Biochemist: The target is Bgt-4464-2 from Blumeria graminis f. sp. tritici: MFQLGGMLKHWKDSIPISSRPLDLSSASTFVPELCRASQERIASSYQYYEALLAIHGRWRLCNPLRMTDEDMAHMSTSREICLNVARMVLHTSSEFRIATLLSDWSLTQIPICSLFIIFLETVDLETNGSKEDMLPYLSIAEGFYGRLSVLENEPYKSVLSLTRIIRQILNR

The starting minibinder is: RRRIARYLLFKFFLAYRDGRQEFNEEQKDKDDDDDDEAEKKIYEKASKNMIDKMADMLKDFYKDR

Predicted complex (target, then binder):
Amino acid sequence: MFQLGGMLKHWKDSIPISSRPLDLSSASTFVPELCRASQERIASSYQYYEALLAIHGRWRLCNPLRMTDEDMAHMSTSREICLNVARMVLHTSSEFRIATLLSDWSLTQIPICSLFIIFLETVDLETNGSKEDMLPYLSIAEGFYGRLSVLENEPYKSVLSLTRIIRQILNR
Amino acid sequence: RRRIARYLLFKFFLAYRDGRQEFNEEQKDKDDDDDDEAEKKIYEKASKNMIDKMADMLKDFYKDR
């Protein structure tokens, strides 16, 4: 629903700039800034990204046999938004100082969603290049959740089992 | 292949949504007198349930491939 996307963007833009979620423009430009940002700005950014995934991740429910050209364009737009969010989240997580934010659902769980989005895109493309492009993101996730598992063993040890399954599938 | 990936992503988002809802609902039921350990247990339970579902879905989906 594109009206929800417009409402989300309006909400984001109404937040004072000191706490405003960072846009999805350039990961290399915003990752250092986000890692130094206030805890409020980091938290609002990840909440914004989670909302984007919730809105745009539903494109999988479209019936491909009944899609118009407009529906196909909307699906492609939603897919790209999800991929851009996934890449931004994993890049940001690679630089993140995690000790103070362990109980934040978005900060600790959205990187799992991000990894899965990139993994399934890799499976869809089924090329050696796409598998090679996936491996740094998988390594980032393993490192991030490895660090978390030292602090909170139970939930993040299970994530490392998930990443191991993904790595096994990619090596086939 | 693309149909398979779309279906798996849909089920993955459902598992994520269920985990977030479980966490949110248990937070609403938390007593204001509860300490940070109670909040941590709620978080750990919801997160582990979600992650285990996701791992099981991957194992089931790819066990014959």
């Amino acid at each position: 629903m594109f009206q929800l996307g417009g409402m989300l963007k309006h909400w984001k833009d109404s937040i004072p700039i000191s706490s405003r979620p960072l846009d999805l423009s350039s990961a290399s430009t915003f990752v250092p800034e986000l890692c130094r940002a206030s805890q409020e700005r980091i938290a609002s950014s990840y909440q914004y990204y989670e909302a984007l995934l919730a809105i745009h991740g539903r494109w999988r429910l479209c019936n491909p046999l009944r899609m118009t050209d407009e529906d196909m364009a909307h699906m492609s737009t939603s897919r790209e938004i999800c991929l851009n969010v996934a890449r931004m989240v994993l890049h940001t997580s690679s630089e993140f100082r995690i000790a103070t934010l362990l109980s934040d659902w978005s900060l600790t769980q959205i990187p799992i969603c991000s990894l899965f989005i990139i993994f399934l895109e890799t499976v869809d493309l089924e090329t050696n290049g796409s598998k090679e492009d996936m491996l740094p993101y998988l390594s980032i996730a393993e490192g991030f959740y490895g660090r978390l598992s030292v602090l909170e063993n139970e939930p993040y040890k299970s994530v490392l089992s998930l990443t191991r399954i993904i790595r096994q599938i990619l090596n086939r | 292949r693309r149909r398979i990936a779309r279906y798996l992503l849909f089920k993955f988002f459902l598992a994520y949504r269920d985990g977030r809802q479980e966490f949110n609902e248990e937070q609403k039921d938390k007593d204001d007198d509860d300490d940070d350990e109670a909040e941590k247990k709620i978080y750990e339970k919801a997160s582990k349930n979600m992650i285990d579902k996701m791992a099981d879905m991957l194992k089931d989906f790819y066990k014959d491939r």

Structural biologist: Every structure and every shift in binding here is a computed prediction, not a measurement.

Biochemist: Consider L9K in the binder. Is it predicted to raise, lower, or preserve binding?

Structural biologist: Preserve it, roughly. L9, in the binder's first helix, rests against target R60 and L120. Lysine loses R60 but keeps L120, perhaps because its long hydrocarbon stem partly stands in for leucine. The starting design remains the current lead.

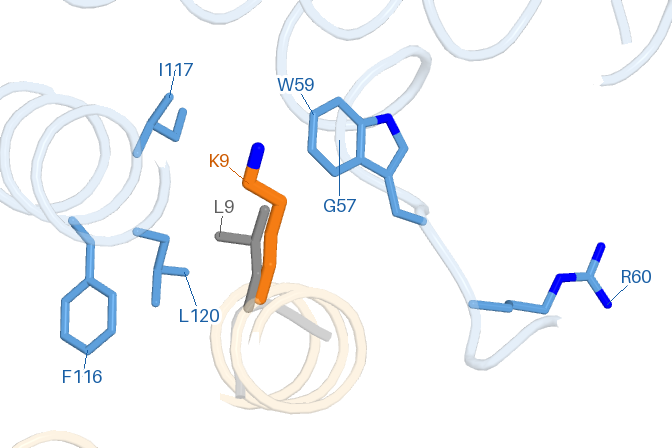
L9K near target R60 and L120, with the old side chain gray, the new one orange and target residues blue. Throughout, dashed lines are the polar contacts of just the one model drawn; only those that persist from model to model count as bonds in the text.

Biochemist: Is the L9F mutant predicted to bind better than the current lead, worse, or the same?

Structural biologist: Far better. Phenylalanine keeps target R60 and L120 and also reaches G57 and L61. Glycine has no side chain, so G57 probably leaves a hollow that a broad ring fills better than leucine or lysine. Binder F13 gives up its own contact with that glycine. L9F is carried forward.

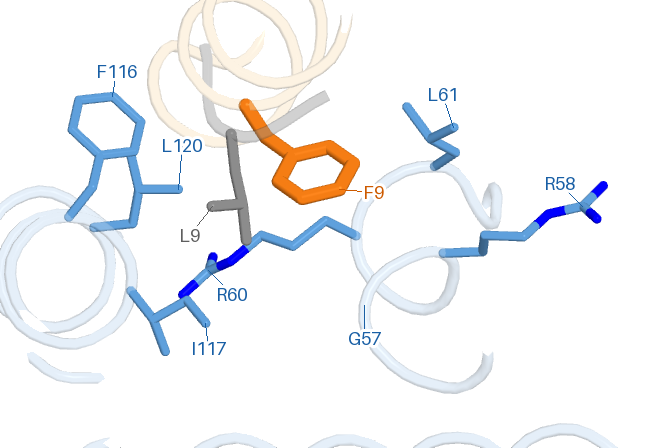
L9F among target G57, R60, L61 and L120.

Biochemist: Quick check on R20G+E39N: predicted gain, loss, or wash?

Structural biologist: A large loss. Binder R20 forms a salt bridge with target E50 and lies against target W105, while binder E39 has no steady partner on the target. Losing the arginine is the likelier cause, but the replacements come together, and the mutant cannot be placed reliably on the target.

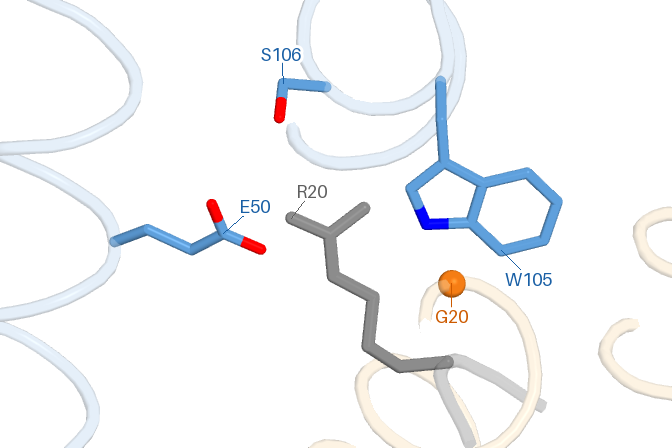
R20G beside target E50, W105 and S106.

Biochemist: Consider F12L. Should it raise, lower, or preserve binding?

Structural biologist: Lower it sharply, by prediction. F12, on the first helix, spans target I112, C113 and F116, whereas leucine holds only F116. Both are hydrophobic, so this patch seems to need the ring's size and shape too.

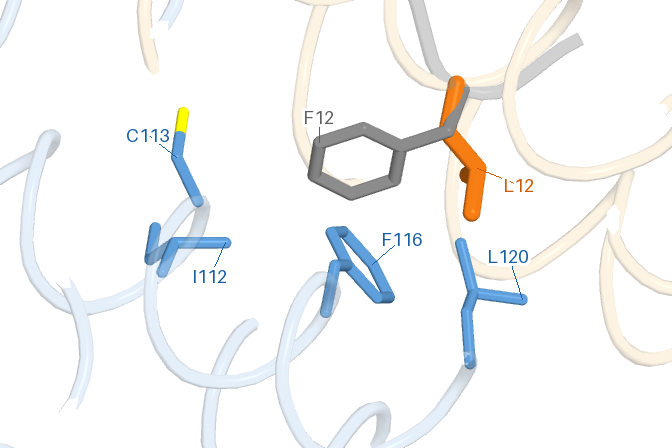
F12L facing target I112, C113 and F116.

Biochemist: Is Y16R expected to bind better, worse, or the same?

Structural biologist: Far worse. Y16, a turn further along, hydrogen-bonds to target E50 and W105 and nestles against both, as well as C113. Arginine keeps C113 and forms a salt bridge with E50, but loses W105. A charge pair apparently cannot make up for an aromatic ring seated beside the tryptophan.

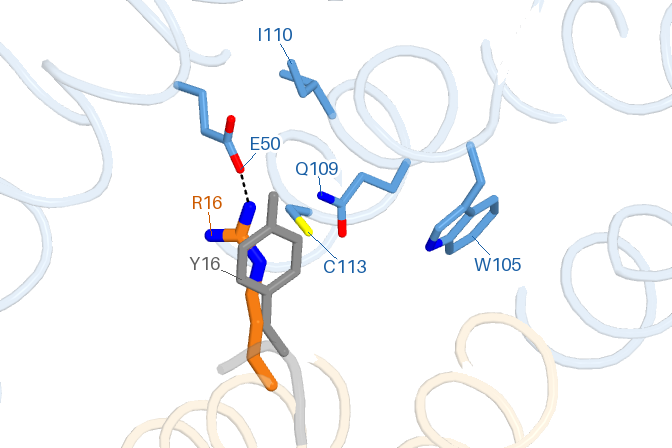
Y16R with target E50, W105 and C113.

Biochemist: And R20Y: gain, loss, or wash in predicted binding?

Structural biologist: A large loss. Tyrosine has no positive charge to reproduce arginine's salt bridge with target E50. That would fit the earlier glycine mutant too, but it is an inference, since the modelled complex is too uncertain to show what tyrosine touches.

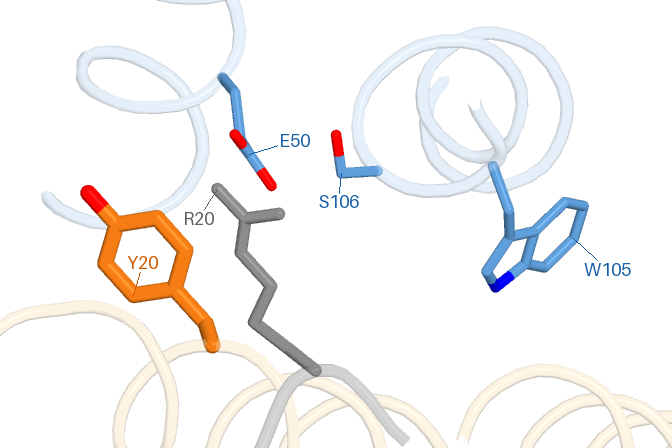
R20Y near target E50, W105 and S106.

Biochemist: Consider F9L+S47H. Does it raise, lower, or preserve modelled binding?

Structural biologist: Lowers it greatly. Leucine at binder position 9 keeps target L120 but loses G57, R60 and L61. On the second helix, histidine retains serine's contacts with target Q109 and P155, touches Y156, and adds hydrogen bonds to S158 and the P155 backbone. Undoing L9F plausibly explains the drop; what histidine would do alone is unknown.

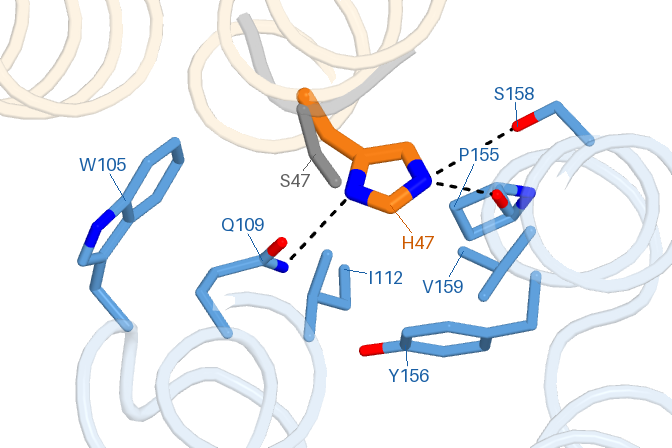
S47H among target Q109, P155, Y156 and S158.

Biochemist: Is the F12L+R20G mutant predicted to be better, worse, or the same?

Structural biologist: Worse. Leucine again loses target I112 and C113, while glycine gives up the salt bridge to target E50 and only grazes W105. Both remove apparently useful interactions, yet the drop is smaller than with F12L alone. The contacts don't clearly explain that.

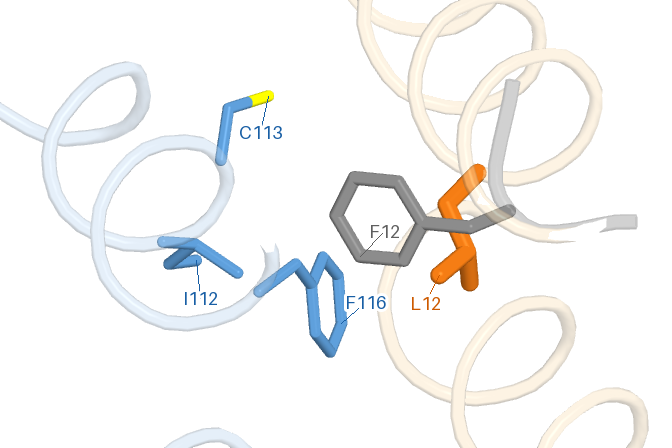
F12L beside target I112, C113 and F116.

Biochemist: Quick check on R3E+L58V: computed gain, loss, or wash?

Structural biologist: A large loss. Binder L58, on the second helix, sits among target F116, I165, I166 and I169. The shorter valine picks up L162 but loses I166 and I169, and it generally suits helices less well. Neither residue at binder position 3 steadily touches the target, so valine is the likelier cause, though the charge reversal may contribute.

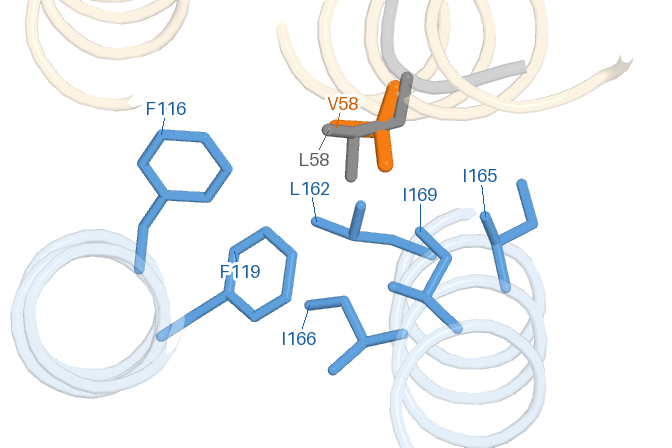
L58V among target F116, L162, I165, I166 and I169.

Biochemist: Consider F12V+M54I. Is it expected to raise, lower, or preserve binding?

Structural biologist: Lower it by a lot. Valine at binder position 12 keeps only target F116, as leucine does. On the second helix, isoleucine retains methionine's contact with target L162 and adds F116. The result fits a need for the ring at position 12, although the pair doesn't separate the two effects.

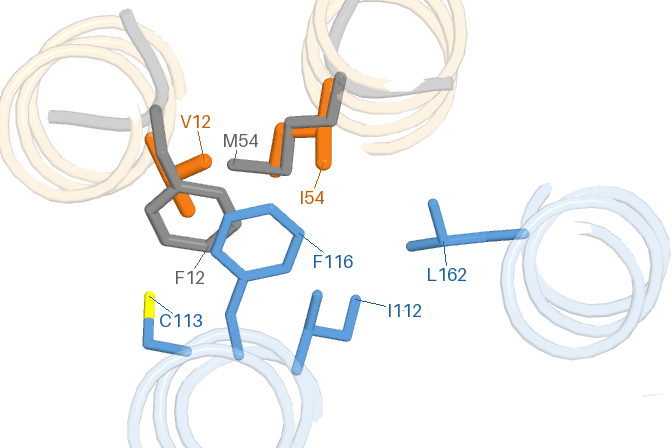
F12V+M54I with target I112, C113, F116 and L162.

Biochemist: Does Y43F come out better, worse, or the same in predicted binding?

Structural biologist: About the same. Y43, on the second helix, hydrogen-bonds to target T108, Q109 and Y156. Phenylalanine loses those bonds but still fits against S103, W105, P155 and Y156. The hydroxyl seems to add little, perhaps because bonding to the target costs it bonds to water. The current lead keeps tyrosine.

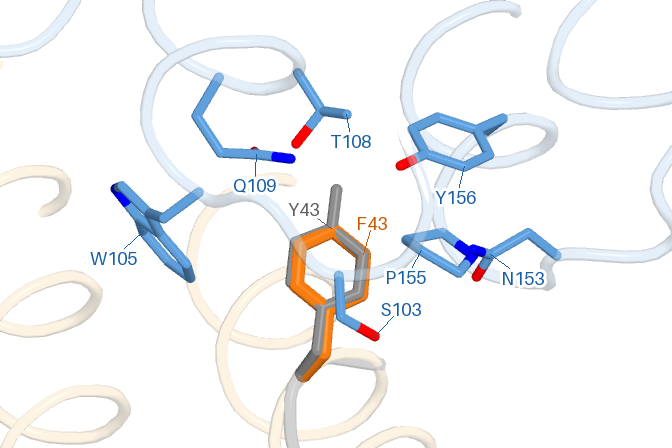
Y43F surrounded by target S103, W105, T108, Q109, P155 and Y156.

Biochemist: What about E44R+A46V: predicted gain, loss, or wash?

Structural biologist: A gain. Binder E44, on the second helix, only brushes target E154 and P155. Arginine forms a salt bridge with target E152 and lies along E154, so a positive charge plausibly suits this acidic loop. Valine touches target W105, as alanine does, with more hydrophobic surface to offer. Neither can be credited alone, and both join L9F in the current lead.

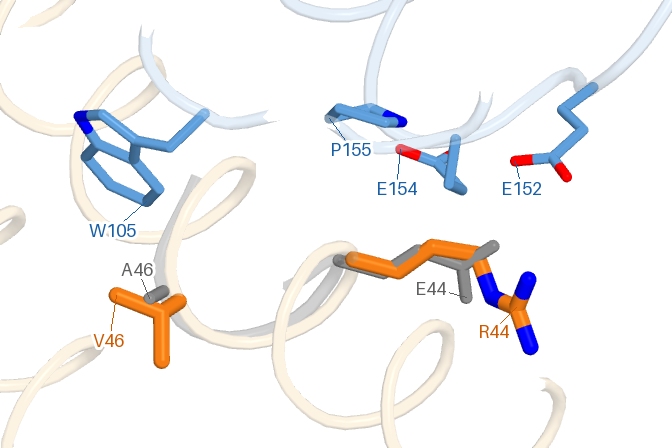
E44R+A46V near target W105, E152, E154 and P155.

Biochemist: Consider Y43M+K63A. Does it raise, lower, or preserve predicted binding?

Structural biologist: Preserves it, more or less. Methionine keeps target S103 and W105 and adds D104, while losing tyrosine's hydrogen bonds and its packing against P155 and Y156. Binder position 63 has no stable target contact either way. Together with Y43F, this suggests position 43 accepts various bulky, largely nonpolar side chains. Neither replacement is kept.

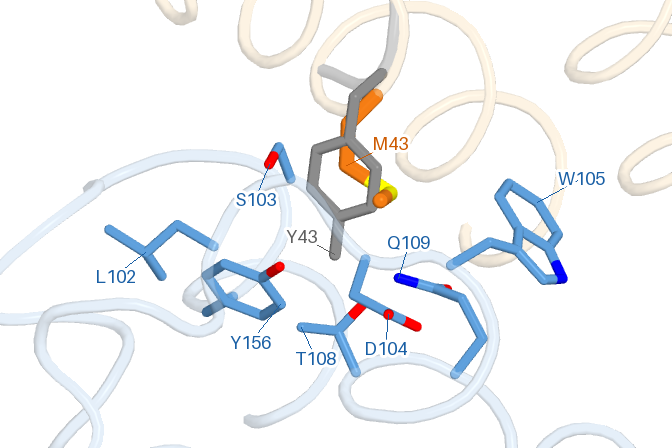
Y43M beside target S103, D104, W105 and Y156.

Biochemist: Is F23G+M54I expected to bind better than the current lead, worse, or the same?

Structural biologist: Far worse. Glycine removes binder F23's contact with target W105, and binder Y16 loses its hold on that tryptophan too. Glycine may also loosen the first helix. Binder M54 only skims target L162, whereas isoleucine meets both L162 and F116. I suspect the disruption around W105, but both mutants containing M54I fare badly, so it may share the blame.

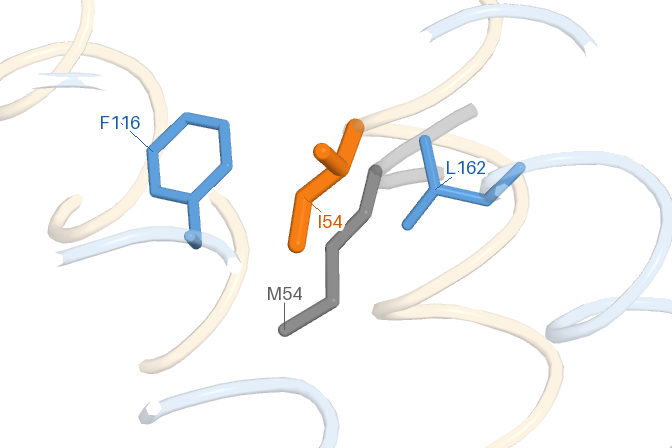
M54I facing target F116 and L162.

Biochemist: Quick check on F13L: modelled gain, loss, or wash?

Structural biologist: A loss. In the current lead, F13 has no consistent target contact, and leucine scarcely reaches target L61, so direct contacts don't explain it. Its neighbor on the first helix, F12, does lose target I112, so the ring may help position nearby side chains.

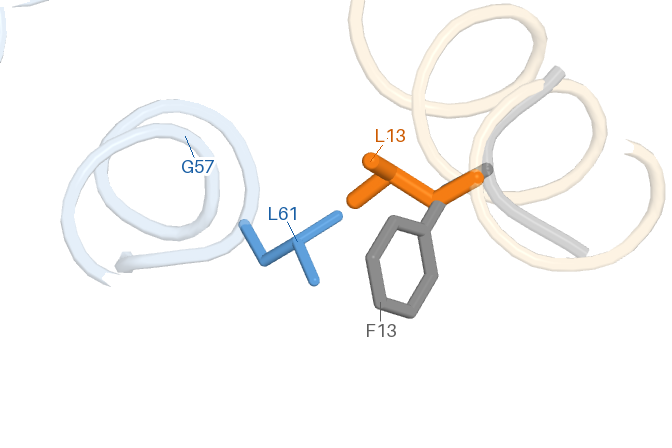
F13L near target G57 and L61.

Biochemist: Consider Y16R again, now on the lead carrying E44R+A46V. Does it raise, lower, or preserve predicted binding?

Structural biologist: Lowers it. Arginine keeps target C113 but loses tyrosine's contacts with E50 and W105, this time without forming a salt bridge. Binder R20 also loses its bridge to target E50. Tyrosine is favored in both backgrounds, probably because it combines ring packing with hydrogen bonding.

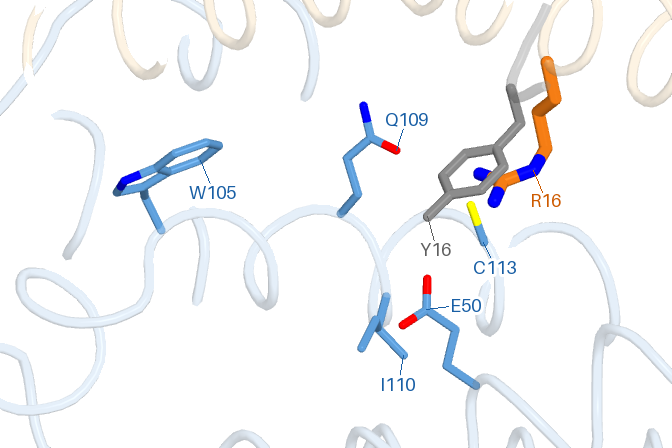
Y16R alongside target E50, W105 and C113.

Biochemist: Which design is best overall?

Structural biologist: The one carrying L9F+E44R+A46V. It is predicted to bind far better than the start, with a confidently modelled interface.

Its sequence is: RRRIARYLFFKFFLAYRDGRQEFNEEQKDKDDDDDDEAEKKIYRKVSKNMIDKMADMLKDFYKDR

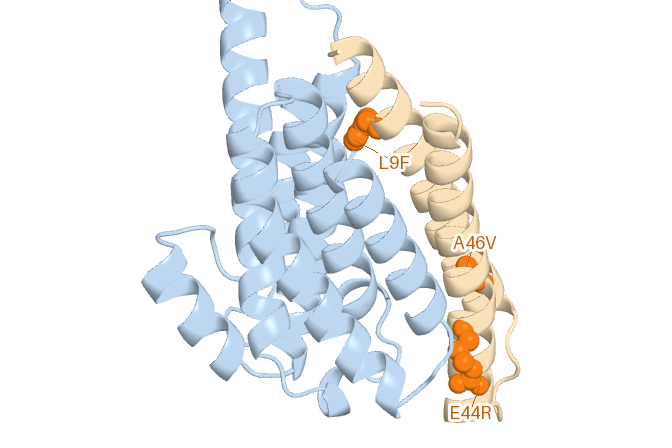
The whole final complex, with the target pale blue, the binder pale orange and the L9F, E44R and A46V side chains as orange spheres.

Biochemist: So what does this target want from a binder?

Structural biologist: The predictions favor aromatic rings along the binder's first helix. Phenylalanine at position 9 covers target G57, R60, L61 and L120, and another at 12 spans target I112, C113 and F116. Tyrosine at 16 and arginine at 20 both engage target E50 and W105. Binder F23 also rests on that tryptophan, and binder F13 seems to help indirectly.

On the second helix, they favor arginine at 44, facing target E152 and E154, together with valine at 46 against target W105. Leucine at 58 appears well suited to the hydrophobic patch around target I166 and I169, though that evidence also comes from paired replacements. Binder position 43 is more forgiving: tyrosine, phenylalanine and methionine all appear acceptable.

The predictions argue against shrinking the rings at binder positions 9, 12 and 13, putting arginine at 16 or tyrosine at 20, and probably against glycine at 20 or 23. Above all, they favor keeping well-seated rings, even when a mutant that gives one up gains a hydrogen bond or a salt bridge.